# Substitutions in a minibinder against a Bacteroidaceae HEAT repeat protein

Target, a HEAT repeat domain-containing protein (possibly a single domain of it): MQQIQDKIDYEWVRLLNRRLSKAEVGDYAHRLHHDEQGIASLLHALHSSKDKRIAGNAAWILSNLDKTDKEIYLSTSYDEIADFVMTPNLSIRRGLVLSILFDMPVKTHLRIDLFDFCLSGMMDKKESDSTRSMMIKFSAKICSHFPDLANELILNLELLSNEMKPSISCASKNALNYLNKSNCSRRH

Starting minibinder, 63 residues: MEEIQIYAYLYKRYLELEEMLMKLEEEGEGGSEFAKMLRKRYNMTERNLKRLAKEIAEELAKA

The site combined hydrophobic target residues (Leu110, Ile112, Phe115, Phe146, Leu149 and Leu155) with acidic ones (Asp116, Asp148 and Glu152). Binder helix 1 lay across most of the hydrophobic surface, while helix 2 ran past Asp148, Asn151 and Leu155. Every target residue named here is numbered above 100, and lower numbers belong to the binder.

All structures and binding changes were computed, and none was confirmed by measurement. Each mutant was compared with its parent, the leading design at that point.

## Helix 1 and the hydrophobic patch

The first mutant combined Gln5 to Lys with Tyr9 to Glu. Gln5 had grazed target Leu110 and Ile112, while Tyr9 had packed against Ile112, Phe115, Asp116 and Leu149 and hydrogen-bonded to Asp116. Predicted binding decreased sharply, and the starting design remained the parent. No reliable pose emerged. Replacing an aromatic ring with a carboxylate near Asp116 probably cost packing and added repulsion, although Lys5 may have contributed.

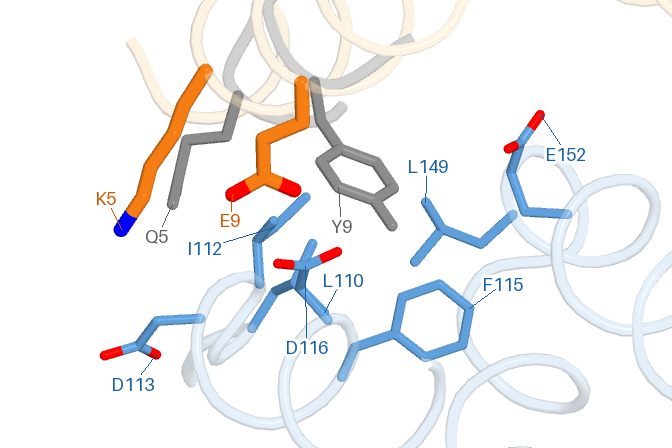
Tyr9 to Glu and Gln5 to Lys, overlaid on the parent's pose near target Ile112, Phe115 and Asp116, with old side chains gray, new ones orange and target residues blue. Here and below, any dashes link polar atoms that lie close in one sampled model; the text follows the consensus of the predictions, so the two can differ.

Ile6 to Ser was paired with Tyr9 to Phe. Ile6 had rested on target Leu110, Ile112, Phe146 and Leu149, beside the surface covered by Tyr9. The pair left a much weaker predicted binder and was discarded. The complex could not be modelled with confidence. Ser offers little hydrophobic surface and Phe lacks the hydroxyl for bonding to Asp116, so either loss could have been responsible.

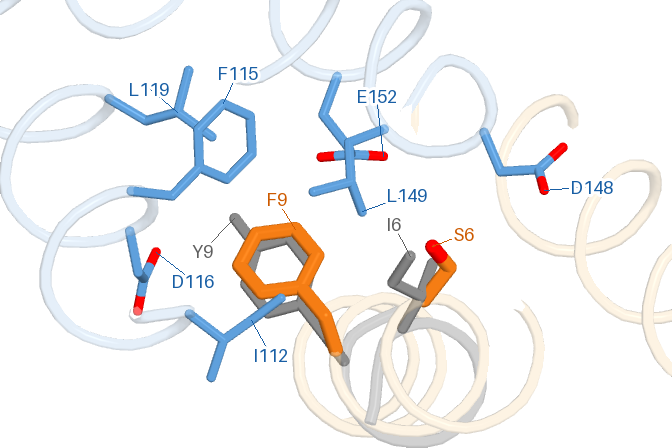
Tyr9 to Phe and Ile6 to Ser, with target Ile112, Phe115, Asp116 and Leu149.

Glu2 to Val and Arg13 to Lys came next. Glu2 had lain against target Leu110 and Phe146, and Arg13 had formed salt bridges with Asp116 and Glu152. The combination was predicted to enhance affinity and became the parent. Val2 covered the same hydrophobic residues, while Lys13 retained only the Asp116 bridge. Removing a charge from a nonpolar patch plausibly helped, but neither substitution was tested alone.

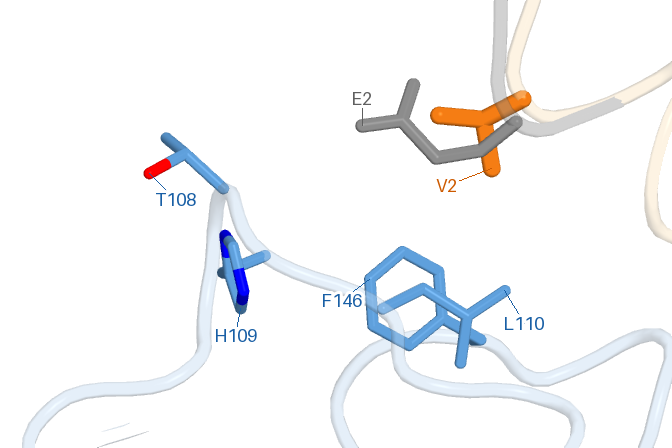
Glu2 to Val, beside target Leu110 and Phe146.

## Contacts along both helices

Arg41 to Glu was combined with Leu52 to Arg. In the parent, Arg41 had packed on target Leu155 and hydrogen-bonded to Asn156, and Leu52 had leaned on Asp148. The computed verdict was much worse, and both were dropped. There was no dependable pose to inspect. Glu41 would have brought negative charge close to Glu152 and Glu158, a possible cause that could not be separated from the effect of Arg52.

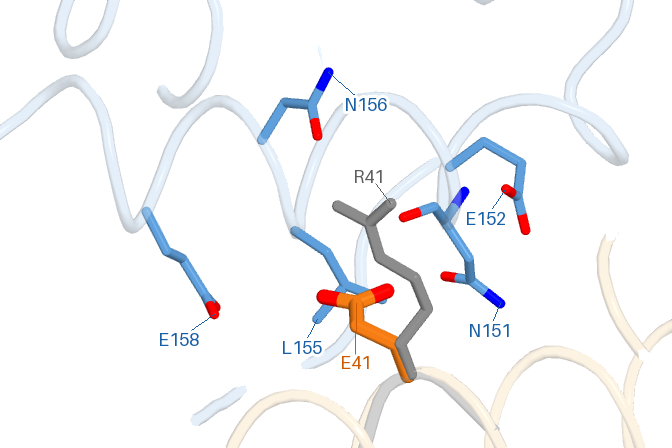
Arg41 to Glu, overlaid on the parent's pose near target Glu152, Leu155, Asn156 and Glu158.

Val2 to Gly and Lys40 to Ser shortened side chains on both helices. Val2 had covered target Leu110 and Phe146, while Lys40 had touched Leu155 and paired with Glu158. Binding was predicted to decrease, so the parent was kept. Gly2 only brushed Leu110, and Ser40 had no lasting contact. The Gln5 contact with Ile112 and the Arg41 bond to Asn156 also disappeared. Lost packing probably mattered, perhaps along with glycine's low helix propensity.

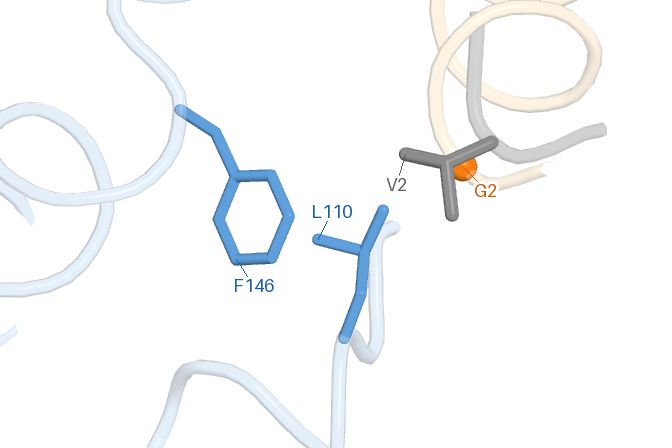
Val2 to Gly, beside target Leu110 and Phe146.

Ile6 to Arg was made with Asn48 to Lys. Ile6 had contacted target Leu110, Phe146, Asp148 and Leu149, and Asn48 had hydrogen-bonded to the Asp148 backbone. The result was a far weaker binder by prediction and was set aside. Its placement on the target was uncertain. As with Ser earlier, a polar side chain at position 6 probably suited the hydrophobic surface poorly, though Lys48 may have shared the blame.

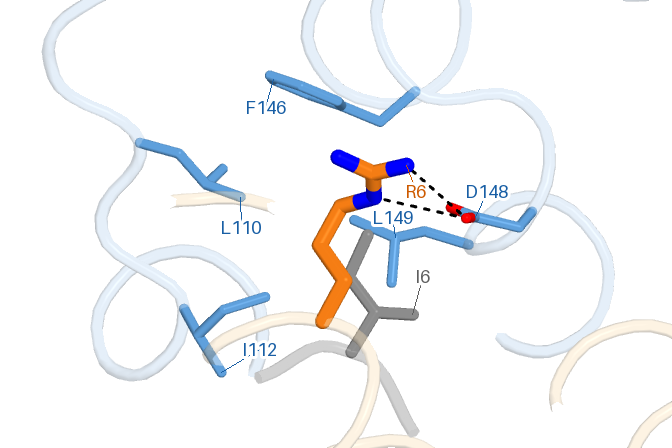
Ile6 to Arg, with target Leu110, Ile112, Phe146, Asp148 and Leu149.

Tyr9 to Leu was then paired with Arg41 to Glu. These positions had supplied packing around target Phe115 and Leu155, and hydrogen bonds to Asp116 and Asn156. The pair strongly reduced modelled affinity and was not retained. Again no trustworthy pose was obtained. Leu lacks both the ring and the hydroxyl of Tyr, but Glu41 had already appeared in a much poorer mutant, leaving the cause ambiguous.

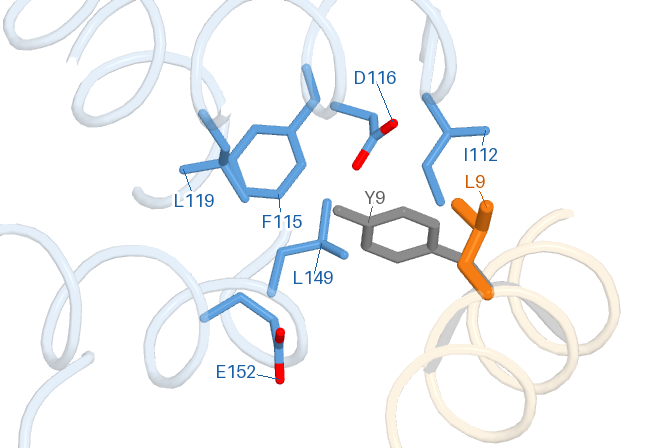
Tyr9 to Leu, overlaid on the parent's pose near target Ile112, Phe115, Asp116 and Leu149.

## Around Asp148 and the neighbouring loops

Leu52 to Trp and Glu55 to Arg both faced target Asp148, which Leu52 had packed against and Glu55 had approached with a like charge. The prediction came out worse, and the parent stood. Trp52 still touched Asp148 and Arg55 formed a salt bridge with it, while binder Arg51 came close to the similarly charged target Arg187. That repulsion or the bulk of Trp may have outweighed the new bridge.

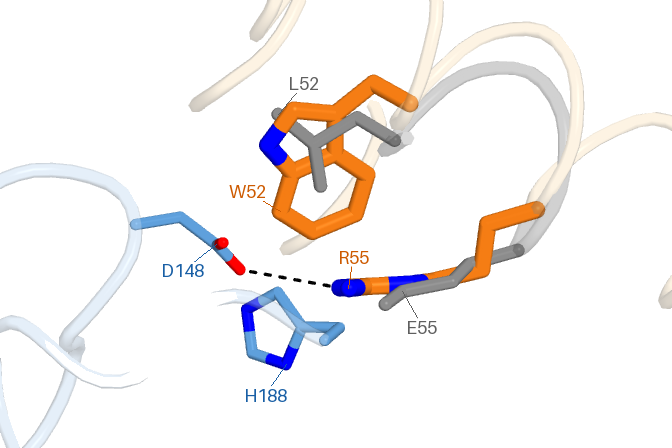
Glu55 to Arg and Leu52 to Trp, with target Asp148 and His188.

Val2 to Ile accompanied Arg51 to Glu. Val2 had sat on target Leu110 and Phe146, and Arg51 had been salt-bridged to Asp148. Predicted binding was essentially unchanged, and the mutant was not adopted. Ile2 reproduced the packing of Val, whereas Glu51 lost the bridge and only skimmed Arg186. Unless the effects cancelled, position 2 accepted either branched side chain and the Arg51 bridge contributed little.

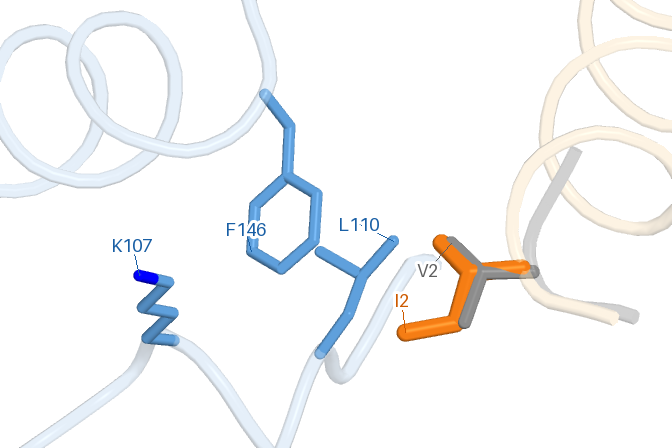
Val2 to Ile, with target Lys107, Leu110 and Phe146.

Leu52 to Ala and Glu55 to Leu altered, respectively, the packing against target Asp148 and the like charge beside it. They gave a weaker predicted binder and were rejected. Both new side chains scarcely reached Asp148, Arg51 approached Arg187, and Gln5 lost contact with Ile112. Relieving the repulsion at position 55 apparently did not compensate for these changes.

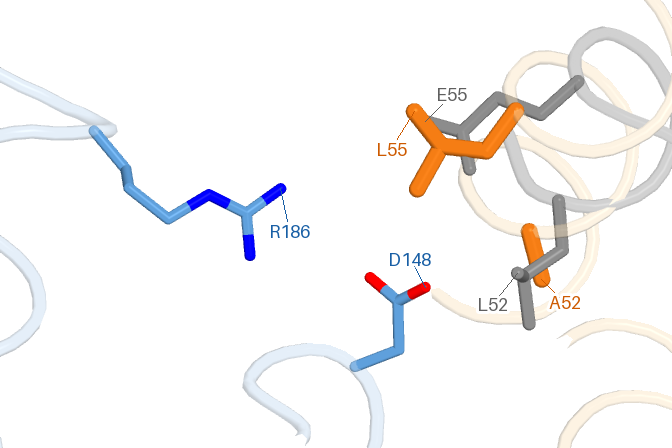
Glu55 to Leu and Leu52 to Ala, with target Asp148 and Arg186.

Leu10 to Tyr was combined with Arg47 to Gln. Leu10 had packed on target Glu152, and Arg47 had no persistent partner. The pair was roughly affinity-neutral in the calculation, so the parent was unchanged. Tyr10 added packing on Leu149 and a hydrogen bond to the Asp148 backbone, Arg41 gained a bridge to Glu152, and Gln47 stayed clear of the target. The contacts did not explain the lack of gain.

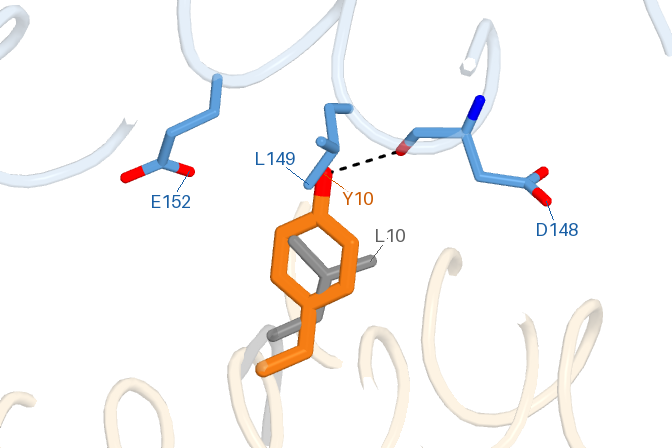
Leu10 to Tyr, with target Asp148, Leu149 and Glu152.

Val2 to Met and Asn48 to Tyr enlarged residues that had, respectively, covered target Leu110 and Phe146 and bonded to the Asp148 backbone. This mutant was predicted to bind less well and was not kept. Met2 additionally reached Thr108, and Tyr48 traded the hydrogen bond for packing on Asp148 and Asn151. Lys13 and Arg41 gained contacts with Glu152, but the Gln5–Ile112, Lys40–Glu158 and Arg41–Asn156 contacts were lost. The larger side chains may have shifted the binder unfavorably.

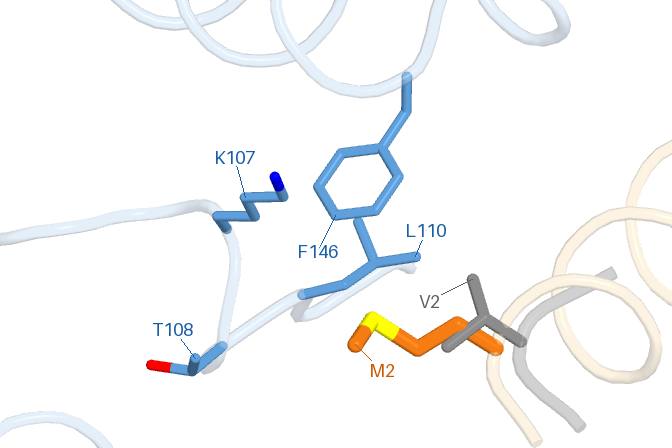
Val2 to Met, with target Thr108, Leu110 and Phe146.

## The edges of the site

Met37 to Ile was paired with Glu55 to Arg. Met37 had made no regular target contact, and Glu55 had sat near the like charge of Asp148. Computed binding increased, and this mutant became the parent. Ile37 packed on target Leu159, and Arg55 replaced Arg51 as the salt-bridge partner of Asp148. Both looked chemically favorable, but the earlier result with Trp52 showed that Arg55 did not guarantee a gain.

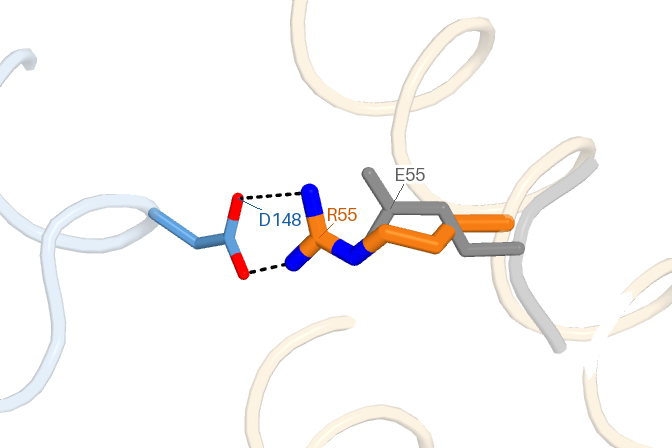
Glu55 to Arg, beside target Asp148.

Gln5 to Val was combined with Leu17 to Lys. Gln5 had packed on target Ile112, while Leu17 had lacked a stable contact. The pair produced a much stronger predicted binder and was carried forward. Val5 offered Ile112 a nonpolar partner, and Lys17 formed a salt bridge with Glu152. Phe34 also reached Leu159, and Arg41 hydrogen-bonded to Asn151 instead of Asn156, while the Lys40–Glu158 bridge was lost. Better matching of both hydrophobicity and charge probably contributed, in unknown proportions.

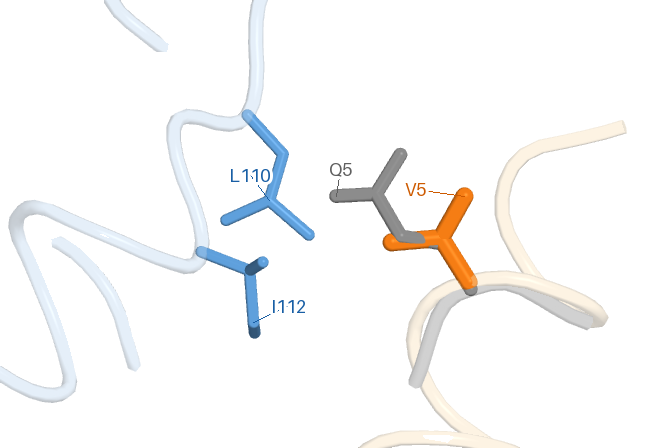
Gln5 to Val, beside target Leu110 and Ile112.

Arg47 to Tyr was made with Arg55 to Asp. Arg47 had remained away from the target, whereas Arg55 had paired with Asp148. The substitutions were predicted to reduce affinity greatly and were discarded. Neither new residue held a target contact, and Arg41 and Thr45 lost their hydrogen bonds to Asn151. Charge reversal beside Asp148 was the likelier cause, although an effect of Tyr47 was not excluded.

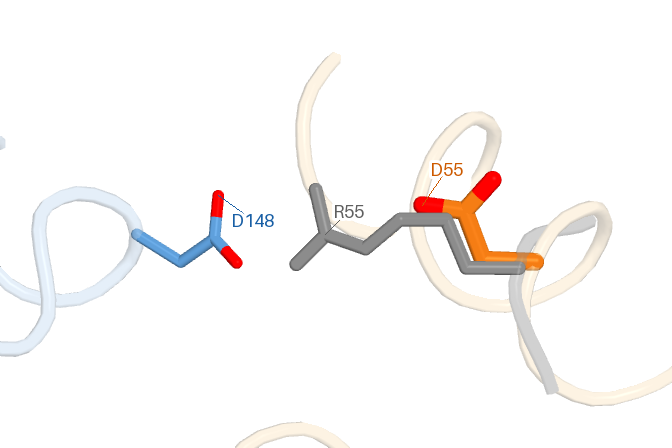
Arg55 to Asp, beside target Asp148.

## The resulting interface

The best design overall carried Glu2 to Val, Gln5 to Val, Arg13 to Lys, Leu17 to Lys, Met37 to Ile and Glu55 to Arg. It was predicted to bind far better than the starting design, with a confidently modelled interface.

Final sequence: MVEIVIYAYLYKKYLEKEEMLMKLEEEGEGGSEFAKILRKRYNMTERNLKRLAKRIAEELAKA

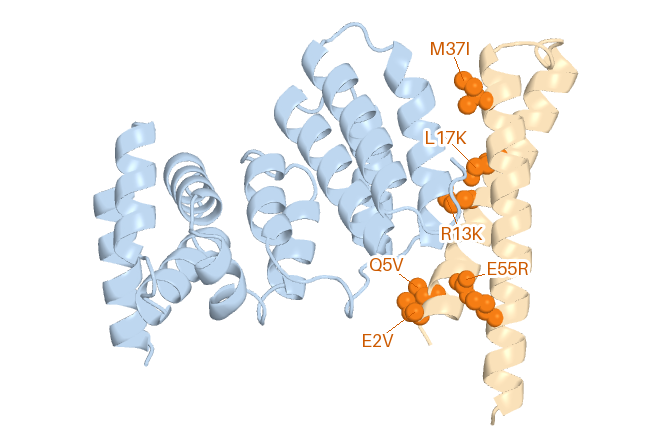
The final complex, with the target pale blue, the binder pale orange and side chains that differ from the start shown as orange spheres.

Because substitutions came in pairs, preferences at single positions remained inferences. The predictions favored a hydrophobic face on helix 1, with Val or Ile at position 2, Val5 and Ile6 covering target Leu110, Ile112, Phe146 and Leu149. Tyr9 supplied both a ring for packing and a hydroxyl for Asp116. On helix 2, Phe34 and Ile37 covered Leu159, and the medium-sized Leu52 rested on Asp148.

Around this packing, the predictions favored positive charges facing the target's acids: Lys13 at Asp116, Lys17 at Glu152, Arg41 at Glu158 and Arg55 at Asp148, with Arg41 and Thr45 also hydrogen-bonding to Asn151. They argued against replacing Tyr9, placing polar residues at position 6, stripping position 2 to Gly or putting acids at positions 41 and 55. Mutants that changed Asn48 or Leu52 also fared worse, and added bulk was no dependable route to stronger predicted binding.